Researcher: The site on this toxin from Alphaproteobacteria mixes aromatic rings with charged side chains and backbone polar groups. How does a nanobody cover the greasy parts without leaving polar ones stranded?

The target: MDAFFGDFEWDSRKSEANLEKHGISFMDVLELFEAPYVTISSDRPTEVRWLAVGEVAGRVVAVVYTERSGRKRLISARMARSYEREAYYAHIGEAR

The starting nanobody, numbered sequentially rather than by an antibody scheme: EVQLVESGGGLVQPGGSLRLSCAASGRTDSLNAYGWFRQAPGKGRELVASIIVANGKKYYPDSVEGRFTISRDNAKRMVYLQMNSLRAEDTAVYYCAAIRRLSYDLSKFYWGQGTQVTVSS

Modeller: All structures and outcomes here are computed, and none comes from an assay. At the start, the binder's CDR2 lies against target F4, while its framework and CDR3 surround target F5. Each candidate makes substitutions in the parent, the best design so far.

Researcher: What comes of Y to N at position 59, S to P at 107 and F to Y at 109?

Modeller: Together they are predicted to weaken binding sharply, and no reliable pose emerges. In the parent, binder Y59 covers target D2, A3 and F4, S107 makes a backbone hydrogen bond with target F33, and F109 nestles among target F5, F8, L30 and E34. Proline cannot donate a backbone hydrogen bond, but this candidate cannot single out a cause.

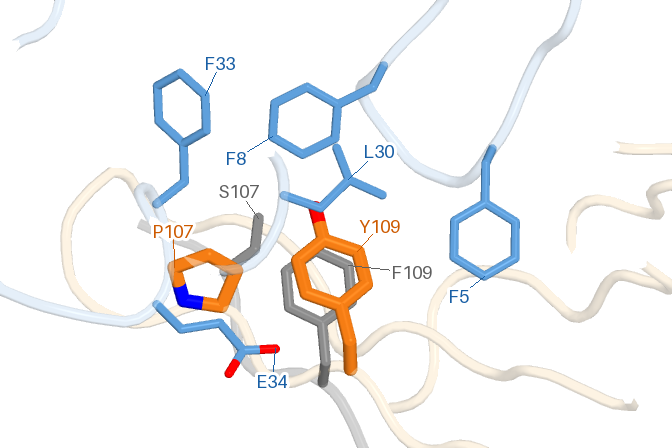
Binder substitutions F to Y at 109 and S to P at 107 near target F5, F8 and F33, with old side chains gray, new ones orange and target residues blue. Only one of the repeated predictions is pictured each time, with dashes for its possible hydrogen bonds; some don't hold up in repeat predictions, and the text doesn't count them.

Researcher: And R to G at position 101, in CDR3?

Modeller: The modelled interaction is essentially unchanged. The arginine's salt bridge to target D7 and hydrogen bond to the target G70 backbone both disappear. New contacts elsewhere, including a hydrogen bond from binder Y59 to target R71, may compensate. The parent stays.

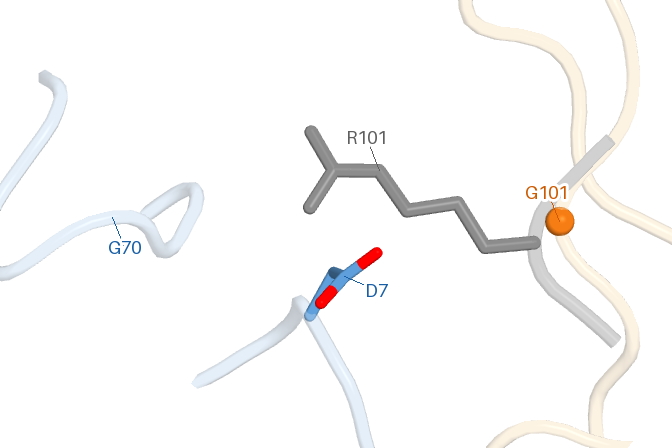
R to G at binder position 101, with target D7 and G70.

Researcher: What about G to N at position 35, in CDR1?

Modeller: Predicted binding becomes far weaker, leaving no dependable pose. The glycine only grazes target F5, so I infer that it leaves room for the ring, which asparagine would crowd.

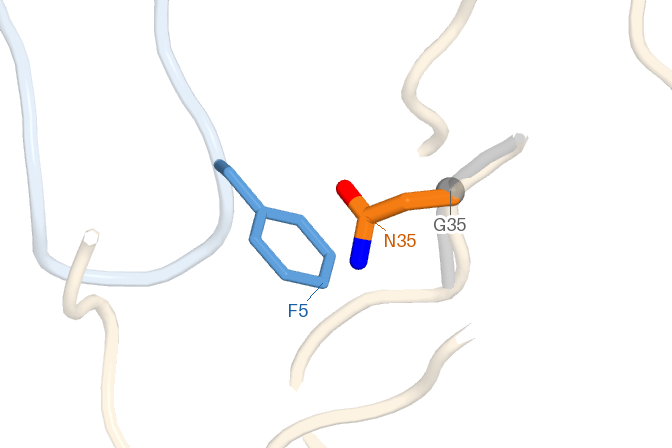
G to N at binder position 35, laid onto the parent's pose beside target F5.

Researcher: S to K at position 50, in CDR2?

Modeller: That is also predicted to weaken binding greatly, and the complex is not placed with confidence. The serine hydrogen-bonds to the backbone of target F4 and rests against target F5. A long, charged lysine probably fits poorly in that tight spot.

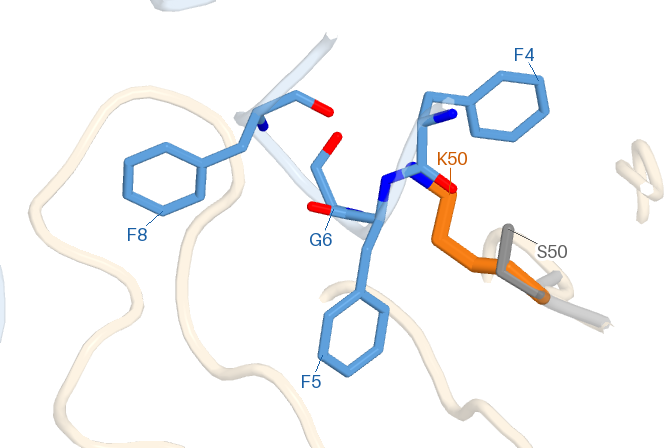
S to K at binder position 50, laid onto the parent's pose near target F4, F5 and F8.

Researcher: What does F to Y at position 109 do alone?

Modeller: The modelled interaction gets much weaker. Tyrosine keeps the same target neighbours, F5, F8, L30 and E34, and the backbone hydrogen bond to E34, though binder S107 loses touch with target F8. The contacts hardly explain so large a drop. Perhaps the hydroxyl is costly to bury in this mostly hydrophobic pocket.

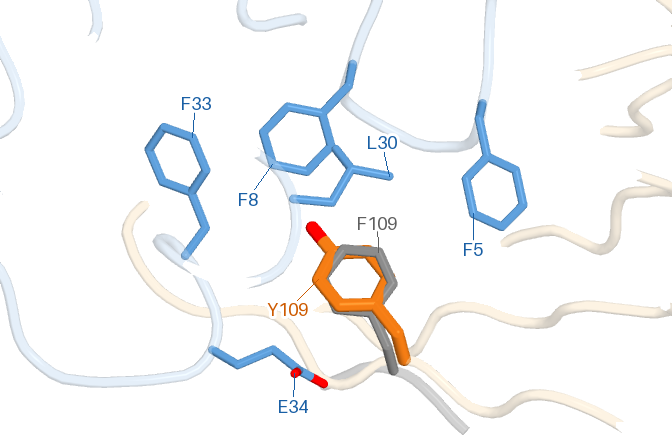
F to Y at binder position 109, among target F5, F8, L30 and E34.

Researcher: How does K to R at position 57 fare?

Modeller: Predicted binding holds level, so lysine stays. Either CDR2 side chain lies against target F4. Arginine also brings its positive charge near target R71, with no evident net cost.

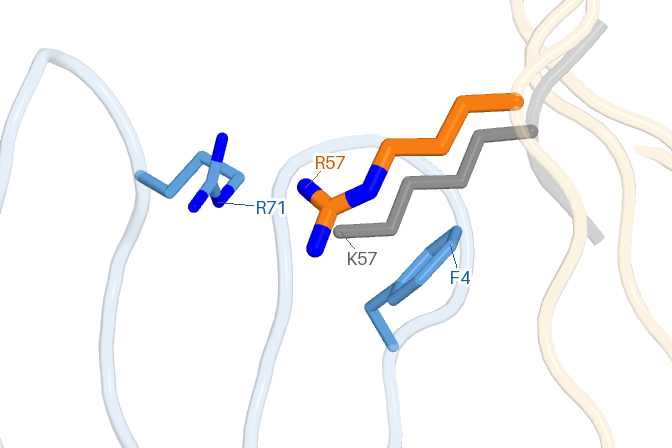
K to R at binder position 57, with target F4 and R71.

Researcher: Take G to P at position 35 with Y to D at 59.

Modeller: The pair is predicted to weaken binding severely, with no trustworthy pose. Proline could distort the binder's strand beside target F5. Aspartate gives up the ring covering target A3 and F4, and could be repelled by target D2. Either substitution might be responsible.

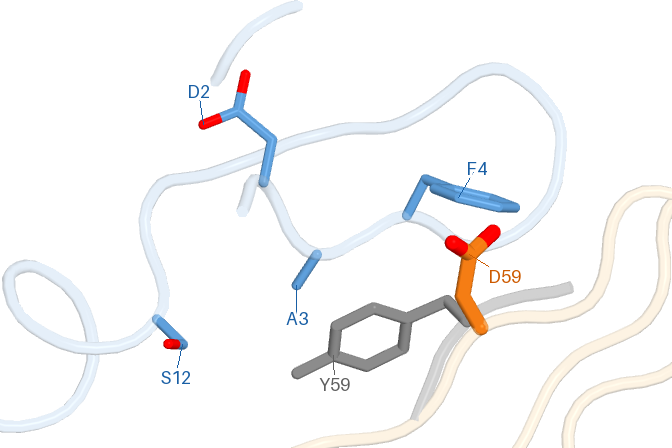
Y to D at binder position 59, laid onto the parent's pose near target D2, A3 and F4.

Researcher: And A to G at position 33, in CDR1?

Modeller: The modelled interaction gets stronger, and this becomes the parent. Alanine presses on target F5, whereas glycine merely brushes F5 and G6. Binder I52 and I99 now reach target G6, although S50 loses its contact with target F5. Removing the methyl group may let this stretch of target settle closer.

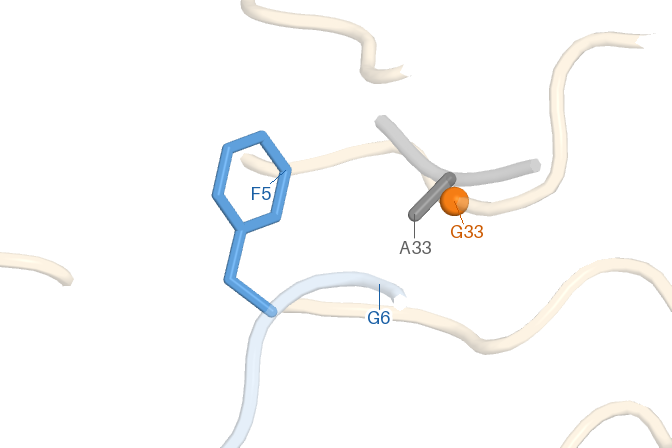
A to G at binder position 33, beside target F5 and G6.

Researcher: What about Y to P at position 104, D to E at 105 and L to R at 106?

Modeller: This CDR3 set is predicted to strengthen binding and is carried forward. Proline gives up the tyrosine's contacts with target E67 but keeps the backbone hydrogen bond to target K72. Glutamate keeps the backbone bond to target Y37 and adds one to K72. Arginine lies against target E34 and A35, where leucine meets A35 and Y37. A stiffer loop or a positive charge near E34 could help, but no substitution earns the credit alone.

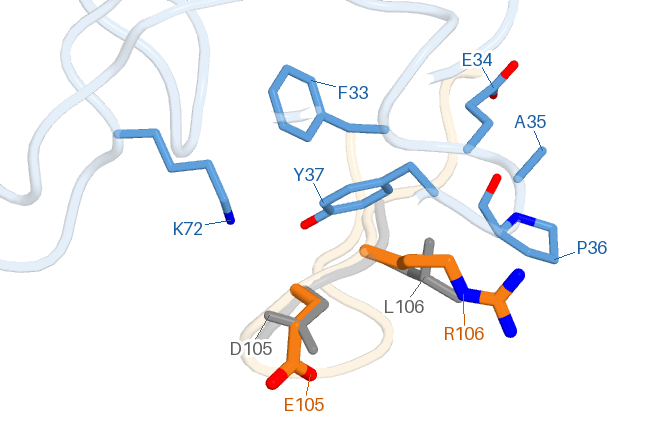
L to R at binder position 106 and D to E at 105, near target E34, A35, Y37 and K72.

Researcher: Then I to R at position 52 with I to S at 99?

Modeller: Again the modelled interaction gets stronger, giving a new parent. Arginine in CDR2 keeps target F4 and exchanges G6 for R71, despite their like charges. Serine in CDR3 keeps target F5 but lets go of G6 and F8, while binder S50 gains contact with target F4. The contacts offer no clear reason for the gain, and the two effects cannot be separated.

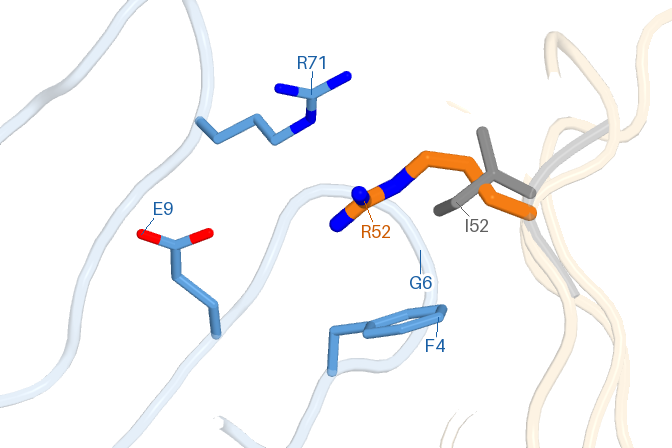
I to R at binder position 52, with target F4, G6 and R71.

Researcher: What follows from R to K at position 52, R to L at 106 and F to K at 109?

Modeller: They are predicted to weaken binding, so the parent stands. Binder K52 keeps target F4 but leaves R71. Binder L106 lacks the arginine's hydrogen bond, which in this parent goes to the target A35 backbone. Binder K109 gains a salt bridge with target E34 but abandons F8 and L30. Lost hydrophobic packing would fit the tyrosine result, though the other substitutions may contribute.

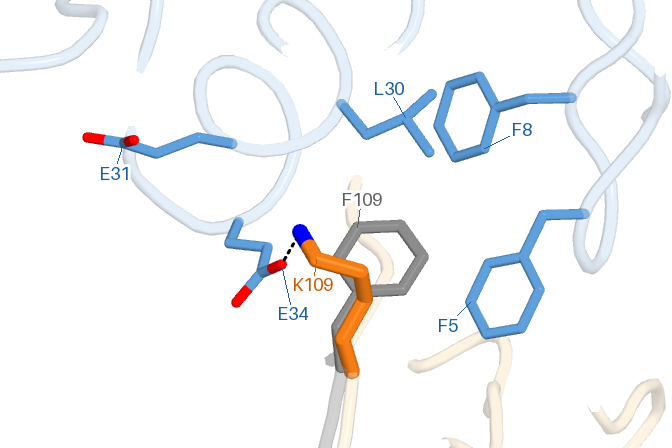
F to K at binder position 109, among target F5, F8, L30 and E34.

Researcher: Does E to R at position 105 matter?

Modeller: Predicted binding scarcely moves, and glutamate stays. Arginine preserves the backbone hydrogen bond to target Y37, lies against that residue, and adds hydrogen bonds to its backbone and to target T39. Since reversing the charge is tolerated, the binder's main chain probably matters most here.

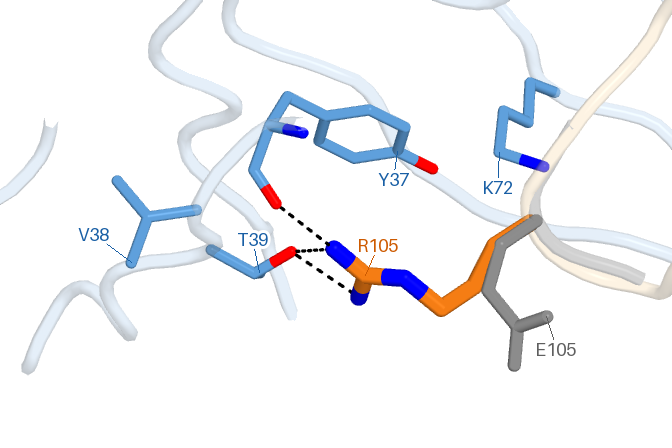
E to R at binder position 105, near target Y37 and T39.

Researcher: And S to Y at position 107?

Modeller: The modelled interaction is about as strong as the parent's, which is retained. Tyrosine keeps the contact with target F8 and the backbone pairing with target F33, adding packing and a hydrogen bond to target D7. The extra contacts bring no apparent benefit, perhaps because D7 is already well served by water and binder R101.

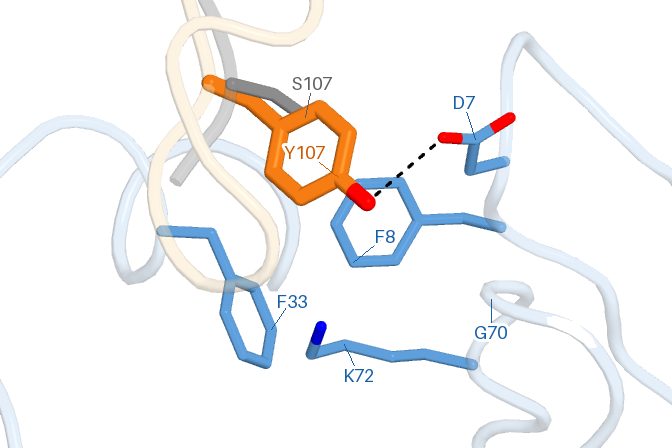
S to Y at binder position 107, with target D7, F8 and F33.

Researcher: K to T at position 58, with R to V at 100?

Modeller: There is no appreciable predicted change, and neither is kept. Binder position 58 only skims target F4 with either side chain, and position 100 has no lasting target contact before or after. Both appear peripheral.

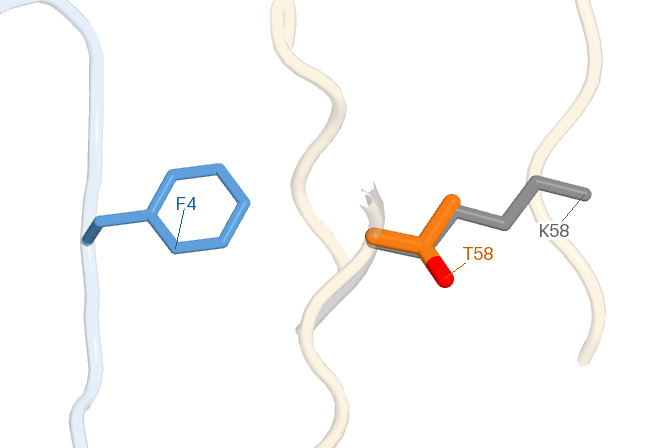
K to T at binder position 58, near target F4.

Researcher: What of S to F at position 50, Y to R at 59 and S to L at 107?

Modeller: Predicted binding gets far weaker, and no convincing pose remains. Phenylalanine cannot offer serine's side-chain hydrogen bond to target F4, and arginine replaces the ring over target D2, A3 and F4. Binder position 107 tolerates tyrosine, so I suspect the CDR2 substitutions more than leucine, without proof.

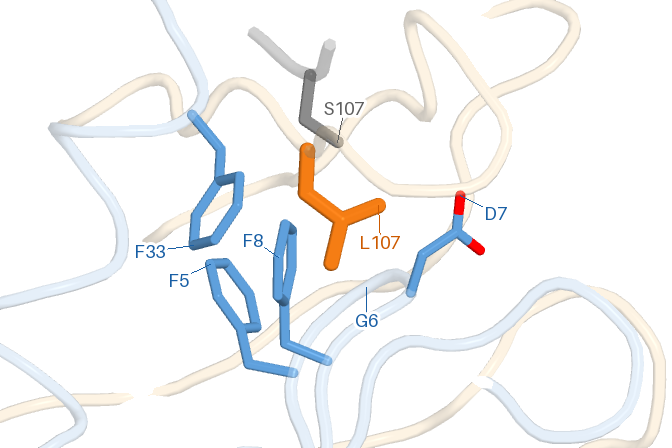
S to L at binder position 107, laid onto the parent's pose near target D7, F8 and F33.

Researcher: And S to N at position 50, K to A at 57 and A to M at 98?

Modeller: The modelled interaction gets weaker, and the parent is kept. Asparagine preserves the hydrogen bond to the target F4 backbone and also touches target F5. Alanine loses most of lysine's contact with F4, while binder position 98 hardly meets F5 either way. Binder L47 also leaves target W10, as binder W111 gains target M27. Crowding at 50 or uncovering F4 could explain the loss.

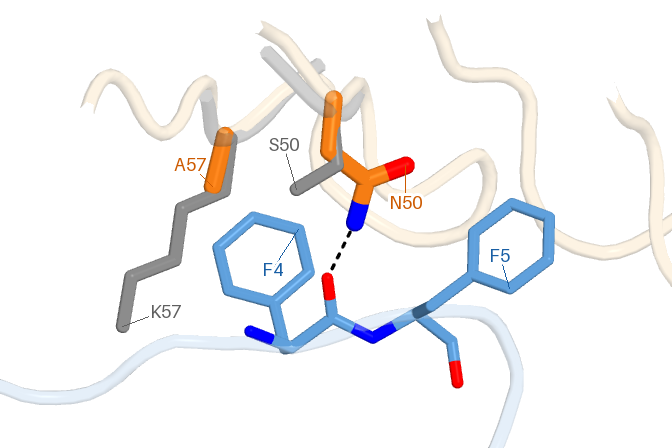
S to N at binder position 50 and K to A at 57, beside target F4 and F5.

Researcher: Which design is best overall?

Modeller: It carries G33, R52, S99, P104, E105 and R106. Its interface is modelled with confidence, and it is predicted to bind much more strongly than the start.

Its sequence: EVQLVESGGGLVQPGGSLRLSCAASGRTDSLNGYGWFRQAPGKGRELVASIRVANGKKYYPDSVEGRFTISRDNAKRMVYLQMNSLRAEDTAVYYCAASRRLSPERSKFYWGQGTQVTVSS

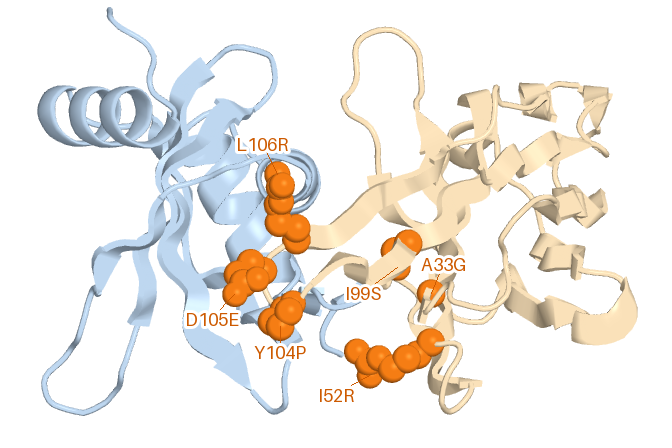
The final complex, with the target pale blue, the binder pale orange and side chains that differ from the start as orange spheres.

Researcher: So what does this target want from a binder?

Modeller: The predictions favor room and hydrophobic cover for its phenylalanines. Binder F109 fills the pocket formed by target F5, F8 and L30. Glycines at binder 33 and 35 appear to leave space for target F5, which binder F37, A97 and S99 flank. Around target F4, the favored binder has a small hydrogen-bonding serine at 50, long side chains at 52 and 57, and tyrosine at 59, though those at 52 and 59 are never varied alone.

Binder positions 104, 105 and 107 hold target K72, Y37 and F33 through backbone hydrogen bonds, and extra side-chain contacts at 105 or 107 bring no predicted gain. Even the binder R101 salt bridge seems dispensable. The predictions argue against polar groups at binder 109, side chains at 35 and anything bulkier than serine at 50.